# A helical minibinder against a bacterial sugar phosphatase

The surface at issue is a stretch of helices and adjoining loops, with nonpolar side chains lying among charged ones. It belongs to the target, bacterial 3-deoxy-D-manno-octulosonate 8-phosphate phosphatase.

Target sequence: MSLRVKNPQVEEKLKDIKLVIFDVDGVMTDGSAYFSDEGLAMKAFSMRDGFGFVMGKAAGLDFAVITGNVVELLKRRLEKFKIDRIKGGHFRKTGYFQEILDETGFSPEQTVYIGDDLFDIPVLRSVGVSMAPSDAHEEVLAMVDVVIETPGGHGVIREAVEAIVKAKGLWEDVLLRIEGDEAGGL

The starting minibinder, 67 residues long: HKSIEELILEKEEEEFLEEIQKIRNILEKLYGKNSPRFKKALKGLKKFRRYMAKLWFGPLYKKYAEN

The predicted pose of the binder on its target:
Amino acid sequence: MSLRVKNPQVEEKLKDIKLVIFDVDGVMTDGSAYFSDEGLAMKAFSMRDGFGFVMGKAAGLDFAVITGNVVELLKRRLEKFKIDRIKGGHFRKTGYFQEILDETGFSPEQTVYIGDDLFDIPVLRSVGVSMAPSDAHEEVLAMVDVVIETPGGHGVIREAVEAIVKAKGLWEDVLLRIEGDEAGGL
Amino acid sequence: HKSIEELILEKEEEEFLEEIQKIRNILEKLYGKNSPRFKKALKGLKKFRRYMAKLWFGPLYKKYAEN
């Protein structure tokens, strides 16, 4: 899988990234959910994004989520990777984006946002590097800095993190940072 | 014929090994197959693999942590 970079400045901008923010449905998932009379029954999450979370944290990246629907399944999945900054429950994503910036102290230029749908566009316009999966809405694909040649639910966040680690030259650091505290810390 | 649980586990095993191999290939391209830097990076990758095996497979992690 590869990236389609639409802005020649992306590789340099990726060096400044400290925070990866992503939507869940259509990015971390393929947008599918199975429902019963008791509500949401299951979602599918790719193991590949789990590698992305671990590598990203080892590279010094932070993670946050902006989602329309905050559910317990999501919280339990992300807890495993110590991702607890989860905002959502409403479609006004820019308010949540500002909350995340206020809490972390990062500037918009230090952020990546990964989104796939029209509701993501205001946040995508505000970040240092905007990204979308290959099956995103056509208007999202037209405006992002990077198209990830991976559909939602198939390791999109893993690919985004790999691009950041590569741009920063941090492959050795990722591997070394796990050695000292891997049994106790992660 | 395999159970659904066995098929799911086999798929997860395949994905785990594929992701480790992907990282190994990246390191090889970066540092060169026979370089001291690549050999050092492989030691780091073995530690990373062990950590991921614990996280993903729990009690079975030792089966997947060895290389």

All structures and binding outcomes here are computational estimates, and none has been measured. Each round mutates the best design so far, called the template, and is judged against it.

## The binder's helices

The first round makes p.Glu15Leu in helix 1. The starting design has no reliable placement on the target, so Glu15 has no assignable partners. Binding-wise, the variant is predicted to be essentially unchanged. Exchanging this charge for a nonpolar group leaves the placement unresolved, and the mutation is not kept.

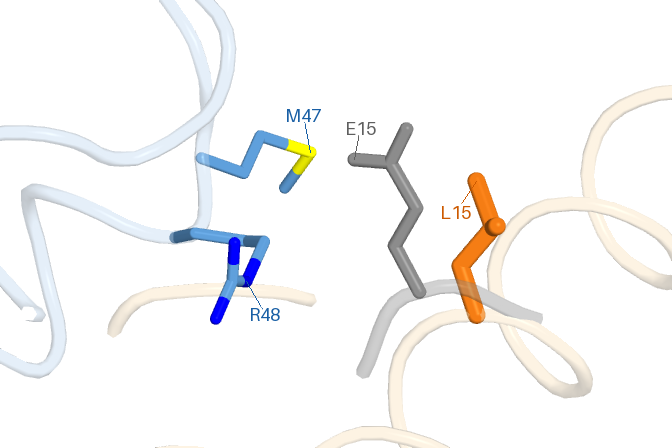
Close-up of p.Glu15Leu, with the old side chain gray, the new one orange, and target Met47 and Arg48 blue. In every panel, a dashed line is a polar contact in that particular model; the text counts only contacts that most of the models share.

Next, p.Tyr31Asp replaces a helix 1 aromatic whose partners are equally uncertain. By the model's reckoning, this variant is a weaker binder than the template and is set aside. It has no dependable contacts to explain why.

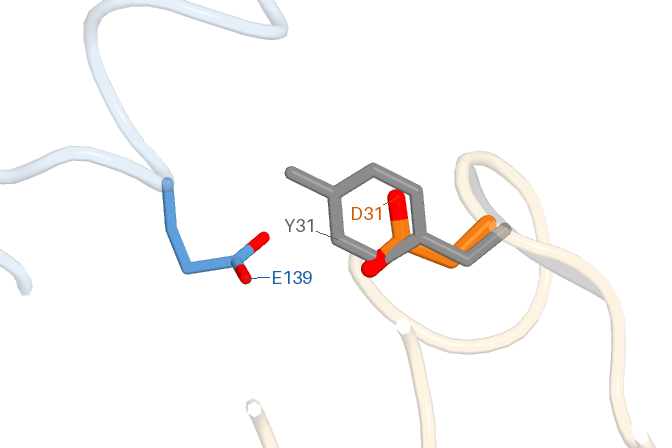
The p.Tyr31Asp site with target Glu139.

In helix 2, p.Arg37Glu reverses the charge of another residue without defined partners. Predicted affinity after this mutation is about the same. The binder still finds no settled position, and the template stands.

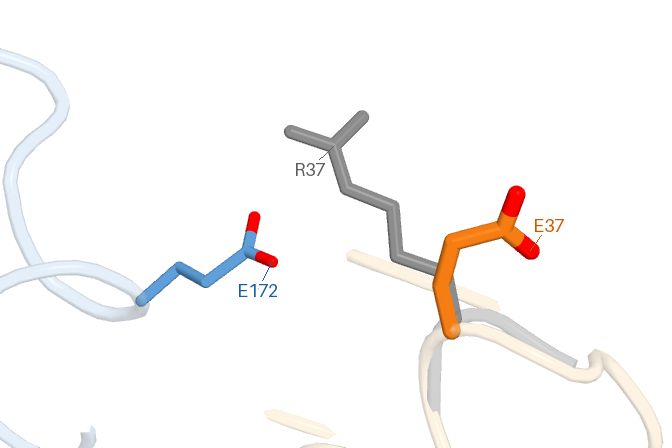
The p.Arg37Glu site with target Glu172.

## Around target Met47, Arg48 and Phe51

The pair p.Phe16Leu/p.Glu66Asp alters helix 1 and a loop, again at residues with no established contacts. It greatly strengthens modelled binding and becomes the template. The binder now has a defined position, with Leu16 against target Met47 and Phe51, while Asp66 makes no lasting contact. Leucine plausibly fits this nonpolar patch better than a bulky ring, although neither mutation is tested separately.

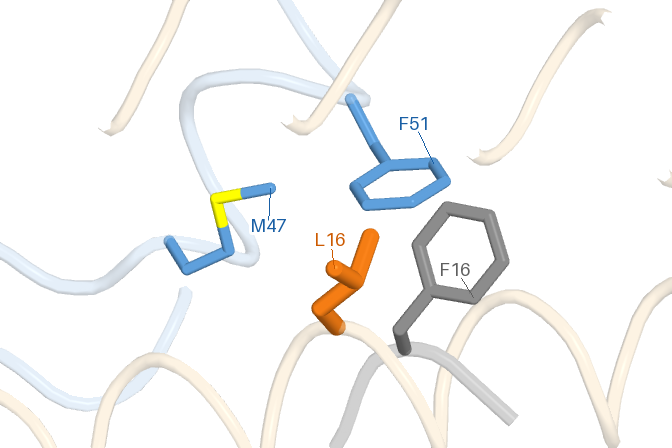
The p.Phe16Leu site with target Met47 and Phe51.

The mutation p.Glu19Asp shortens a helix 1 glutamate that rests on target Arg48 and Phe51 and forms salt bridges with Arg48 and Arg158. The computed result is much weaker binding, so Glu19 stays. The variant cannot be placed reliably. Since aspartate retains the charge, reach is probably what matters: a chain shorter by one methylene may fail to span the arginines. Aspartate is also less suited to helices.

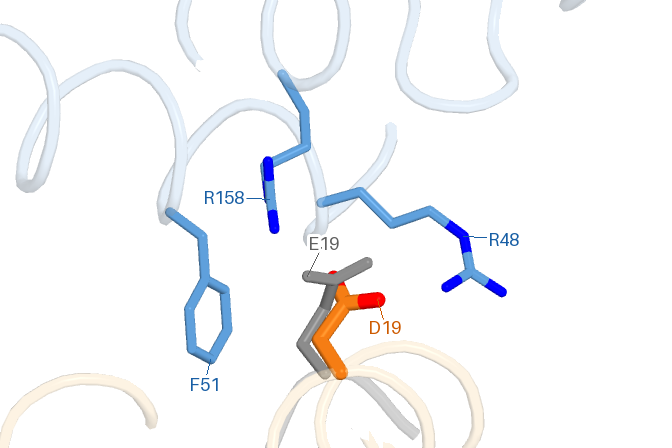
The p.Glu19Asp site with target Arg48, Phe51 and Arg158.

## The flanks and the helix bearing target Glu179

In p.Ile8Glu/p.Tyr31Phe, both sites lie in helix 1. Ile8 nestles against target Tyr34, Met42 and Ala44, while Tyr31 leans on target Glu179 and hydrogen-bonds to it. Taken as a whole, the variant is expected to bind far less tightly than the template and is dropped. The binder sits differently, with Phe31 on target Ala142 and Glu8 lacking a steady partner. Putting a charge on a nonpolar patch could be responsible, as could removing the tyrosine hydroxyl.

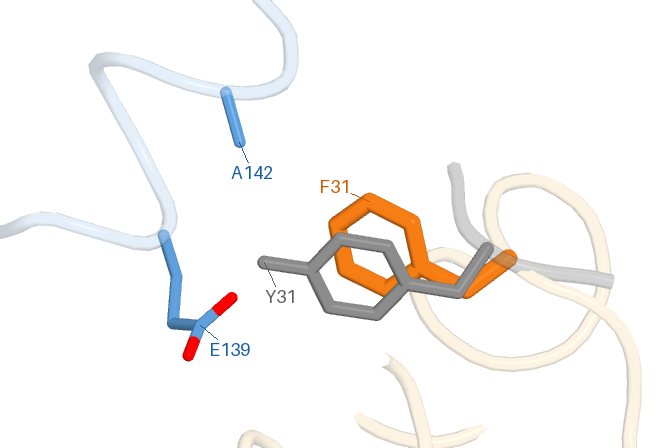
The p.Tyr31Phe site with target Glu139 and Ala142.

In helix 2, p.Gly44Ile adds a side chain where glycine only grazes target Ile178 and Glu179. In binding terms, the variant is predicted to be severely impaired, and glycine is retained. No convincing arrangement of the complex remains. The helix probably passes too close to the target here to admit a branched side chain.

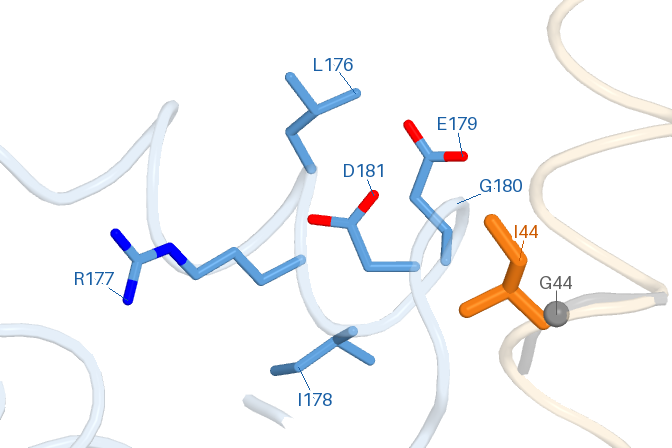
The p.Gly44Ile site with target residues Leu176 through Asp181.

The next round combines p.Ile26Phe/p.Arg37Val. Ile26, in helix 1, brushes target Trp171 and Leu175, and Arg37, in helix 2, forms a salt bridge with target Glu179. The model rates this a much weaker binder than the template, which is kept. The variant's placement is uncertain. Valine cannot supply the salt bridge and phenylalanine may crowd its neighbours, but these effects cannot be separated.

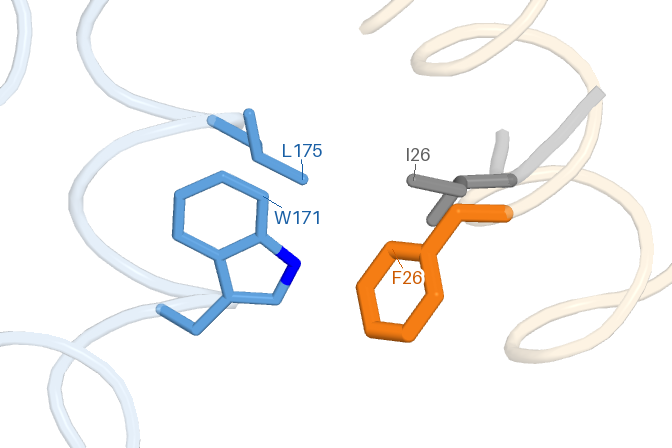
The p.Ile26Phe site with target Trp171 and Leu175.

With p.Gly44Ile/p.Tyr51Asn, helix 2 loses both the glycine beside target Ile178 and Glu179 and a tyrosine lying on target Val54. Predicted affinity is sharply reduced, and neither mutation is adopted. The binder again lacks a settled position. Isoleucine at 44 is very damaging by itself, so this says little about Tyr51.

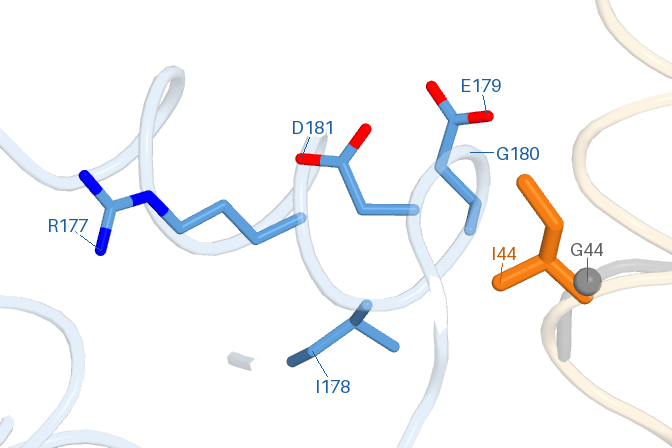
The p.Gly44Ile site with target residues Arg177 through Asp181.

Back in helix 1, p.Leu27Phe enlarges a residue that rests against target Glu179. It strengthens predicted binding and joins the template. Phe27 keeps that contact and also reaches target Leu175 and Ile178. The broader ring likely covers nonpolar surface that leucine leaves open.

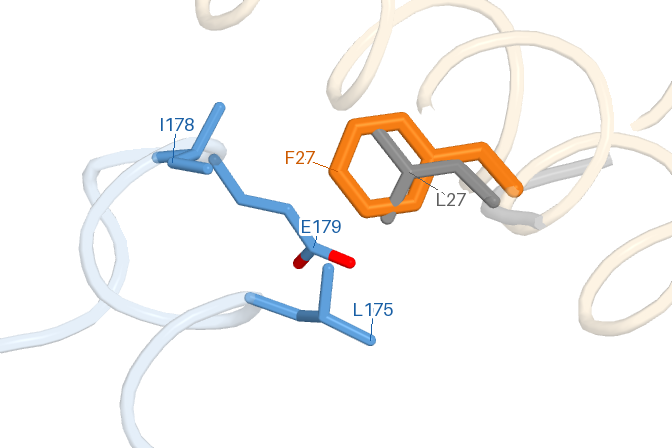
The p.Leu27Phe site with target Leu175, Ile178 and Glu179.

## The nonpolar centre and its borders

The mutation p.Ile23Leu shifts the branch point of a helix 1 residue seated on target Phe51, Met55 and Ile178. Computed binding is about unaltered, and Ile23 stays. Leucine keeps Met55 and Ile178 but loses Phe51, and elsewhere binder Leu55 parts from target Lys80. The site appears to tolerate either aliphatic shape.

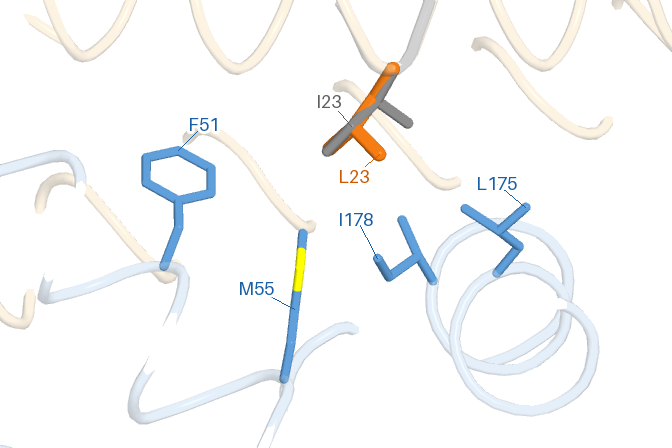
The p.Ile23Leu site with target Phe51, Met55, Leu175 and Ile178.

In p.Ile8Val/p.Leu55Trp, the helix 1 residue touching target Met42 and Ala44 shrinks, while a helix 2 residue touching target Lys80 and Phe81 grows. Taken together, these mutations are expected to make binding far weaker, and both are discarded. No trustworthy placement emerges. Tryptophan may be too large for its site, valine too small, or both.

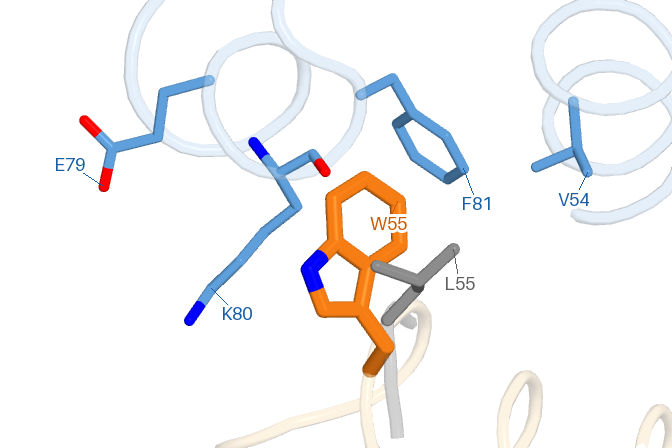
The p.Leu55Trp site with target Val54, Glu79, Lys80 and Phe81.

The mutation p.Glu12Gln neutralizes a helix 1 residue that skims target Phe45, Met47 and Arg77. Binding-wise, the modelled variant is much the same, so the template stands. Gln12 hydrogen-bonds to the backbone of target Phe45 and lies against Met47, while binder Ile8 loses touch with target Met42. The gain and loss may offset each other.

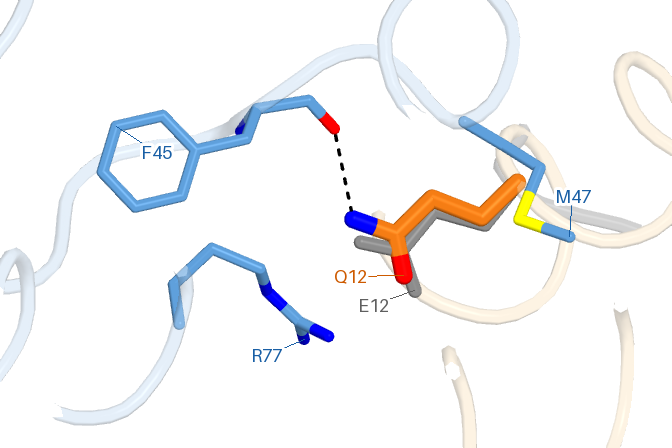
The p.Glu12Gln site with target Phe45, Met47 and Arg77.

The pair p.Glu19Met/p.Met52Phe involves both helices. Glu19 pairs with target Arg48 and Arg158 and touches Phe51, while Met52 covers target Gly50, Phe51 and Val54. By the model's estimate, the variant binds far more weakly than the template and is not carried forward. Its position is undefined. Losing the salt bridges is a plausible cause, consistent with p.Glu19Asp, although a rigid ring at 52 may also fit poorly.

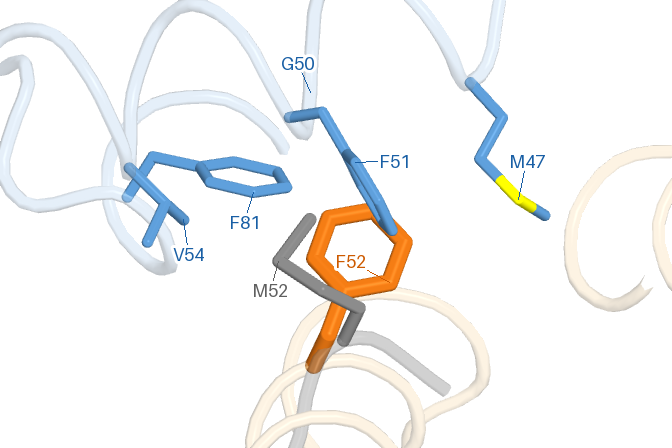
The p.Met52Phe site with target Met47, Gly50, Phe51, Val54 and Phe81.

Another round makes p.Glu15Asp/p.Leu55Tyr. Glu15 lies along target Ser46, Met47 and Arg48, hydrogen-bonding to the serine and the methionine backbone and forming a salt bridge with the arginine. Leu55 rests on target Lys80 and Phe81. Predicted affinity falls steeply, and the template is retained. The binder relocates, with Asp15 against target His90, Phe91 and Arg92, salt-bridged to the last, and Tyr55 without a stable contact. A shorter acid may miss the original polar network, or an aromatic at 55 may crowd its site. The neutral result of p.Glu15Leu is little guide, since it comes from a design with no defined interface to lose.

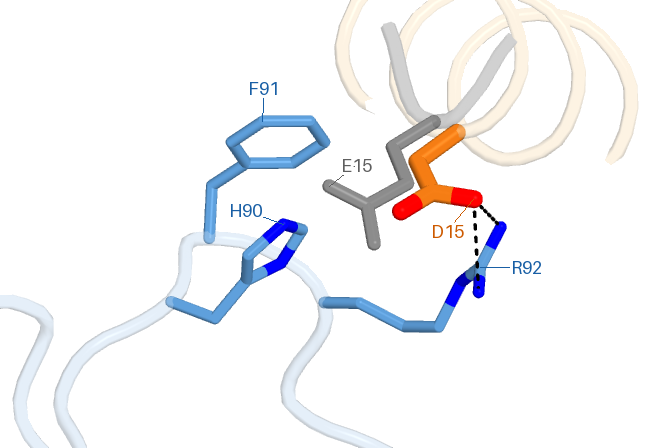
The p.Glu15Asp site with target His90, Phe91 and Arg92.

## The interface as a whole

The best design carries p.Phe16Leu/p.Leu27Phe/p.Glu66Asp. It is predicted to bind far better than the start, through a confidently modelled interface.

Its sequence: HKSIEELILEKEEEELLEEIQKIRNIFEKLYGKNSPRFKKALKGLKKFRRYMAKLWFGPLYKKYADN

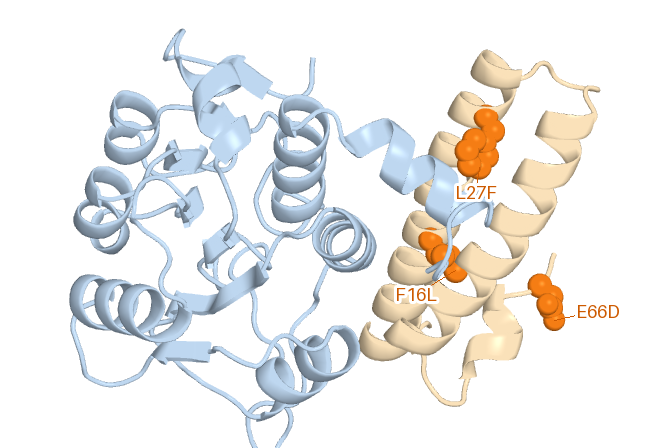
The final complex, with the target pale blue, the binder pale orange, and side chains that differ from the start as orange spheres.

The predictions favor a closely fitted nonpolar centre. Binder Leu16, Ile20, Ile23, Phe48 and Met52 gather around target Phe51, with leucine an acceptable alternative at 23. Phenylalanine is preferred to leucine at 27, where it reaches target Leu175 and Ile178. Binder Leu55 and Trp56 cover the region around target Phe81, and Ile8 meets target Met42 and Ala44. The roles of Ile20, Phe48 and Trp56 rest on modelled contacts alone.

Around this centre, the predictions favor complementary polar groups with enough reach: glutamate at 19 for target Arg48 and Arg158, probably glutamate at 15 for target Ser46 and Arg48, and probably Tyr31 and Arg37 for target Glu179. They argue against shortening Glu19 or replacing Gly44 with a bulky residue. On the weaker evidence of paired mutations, they also discourage a charged or smaller residue at 8 and aromatic rings at 26, 52 and 55.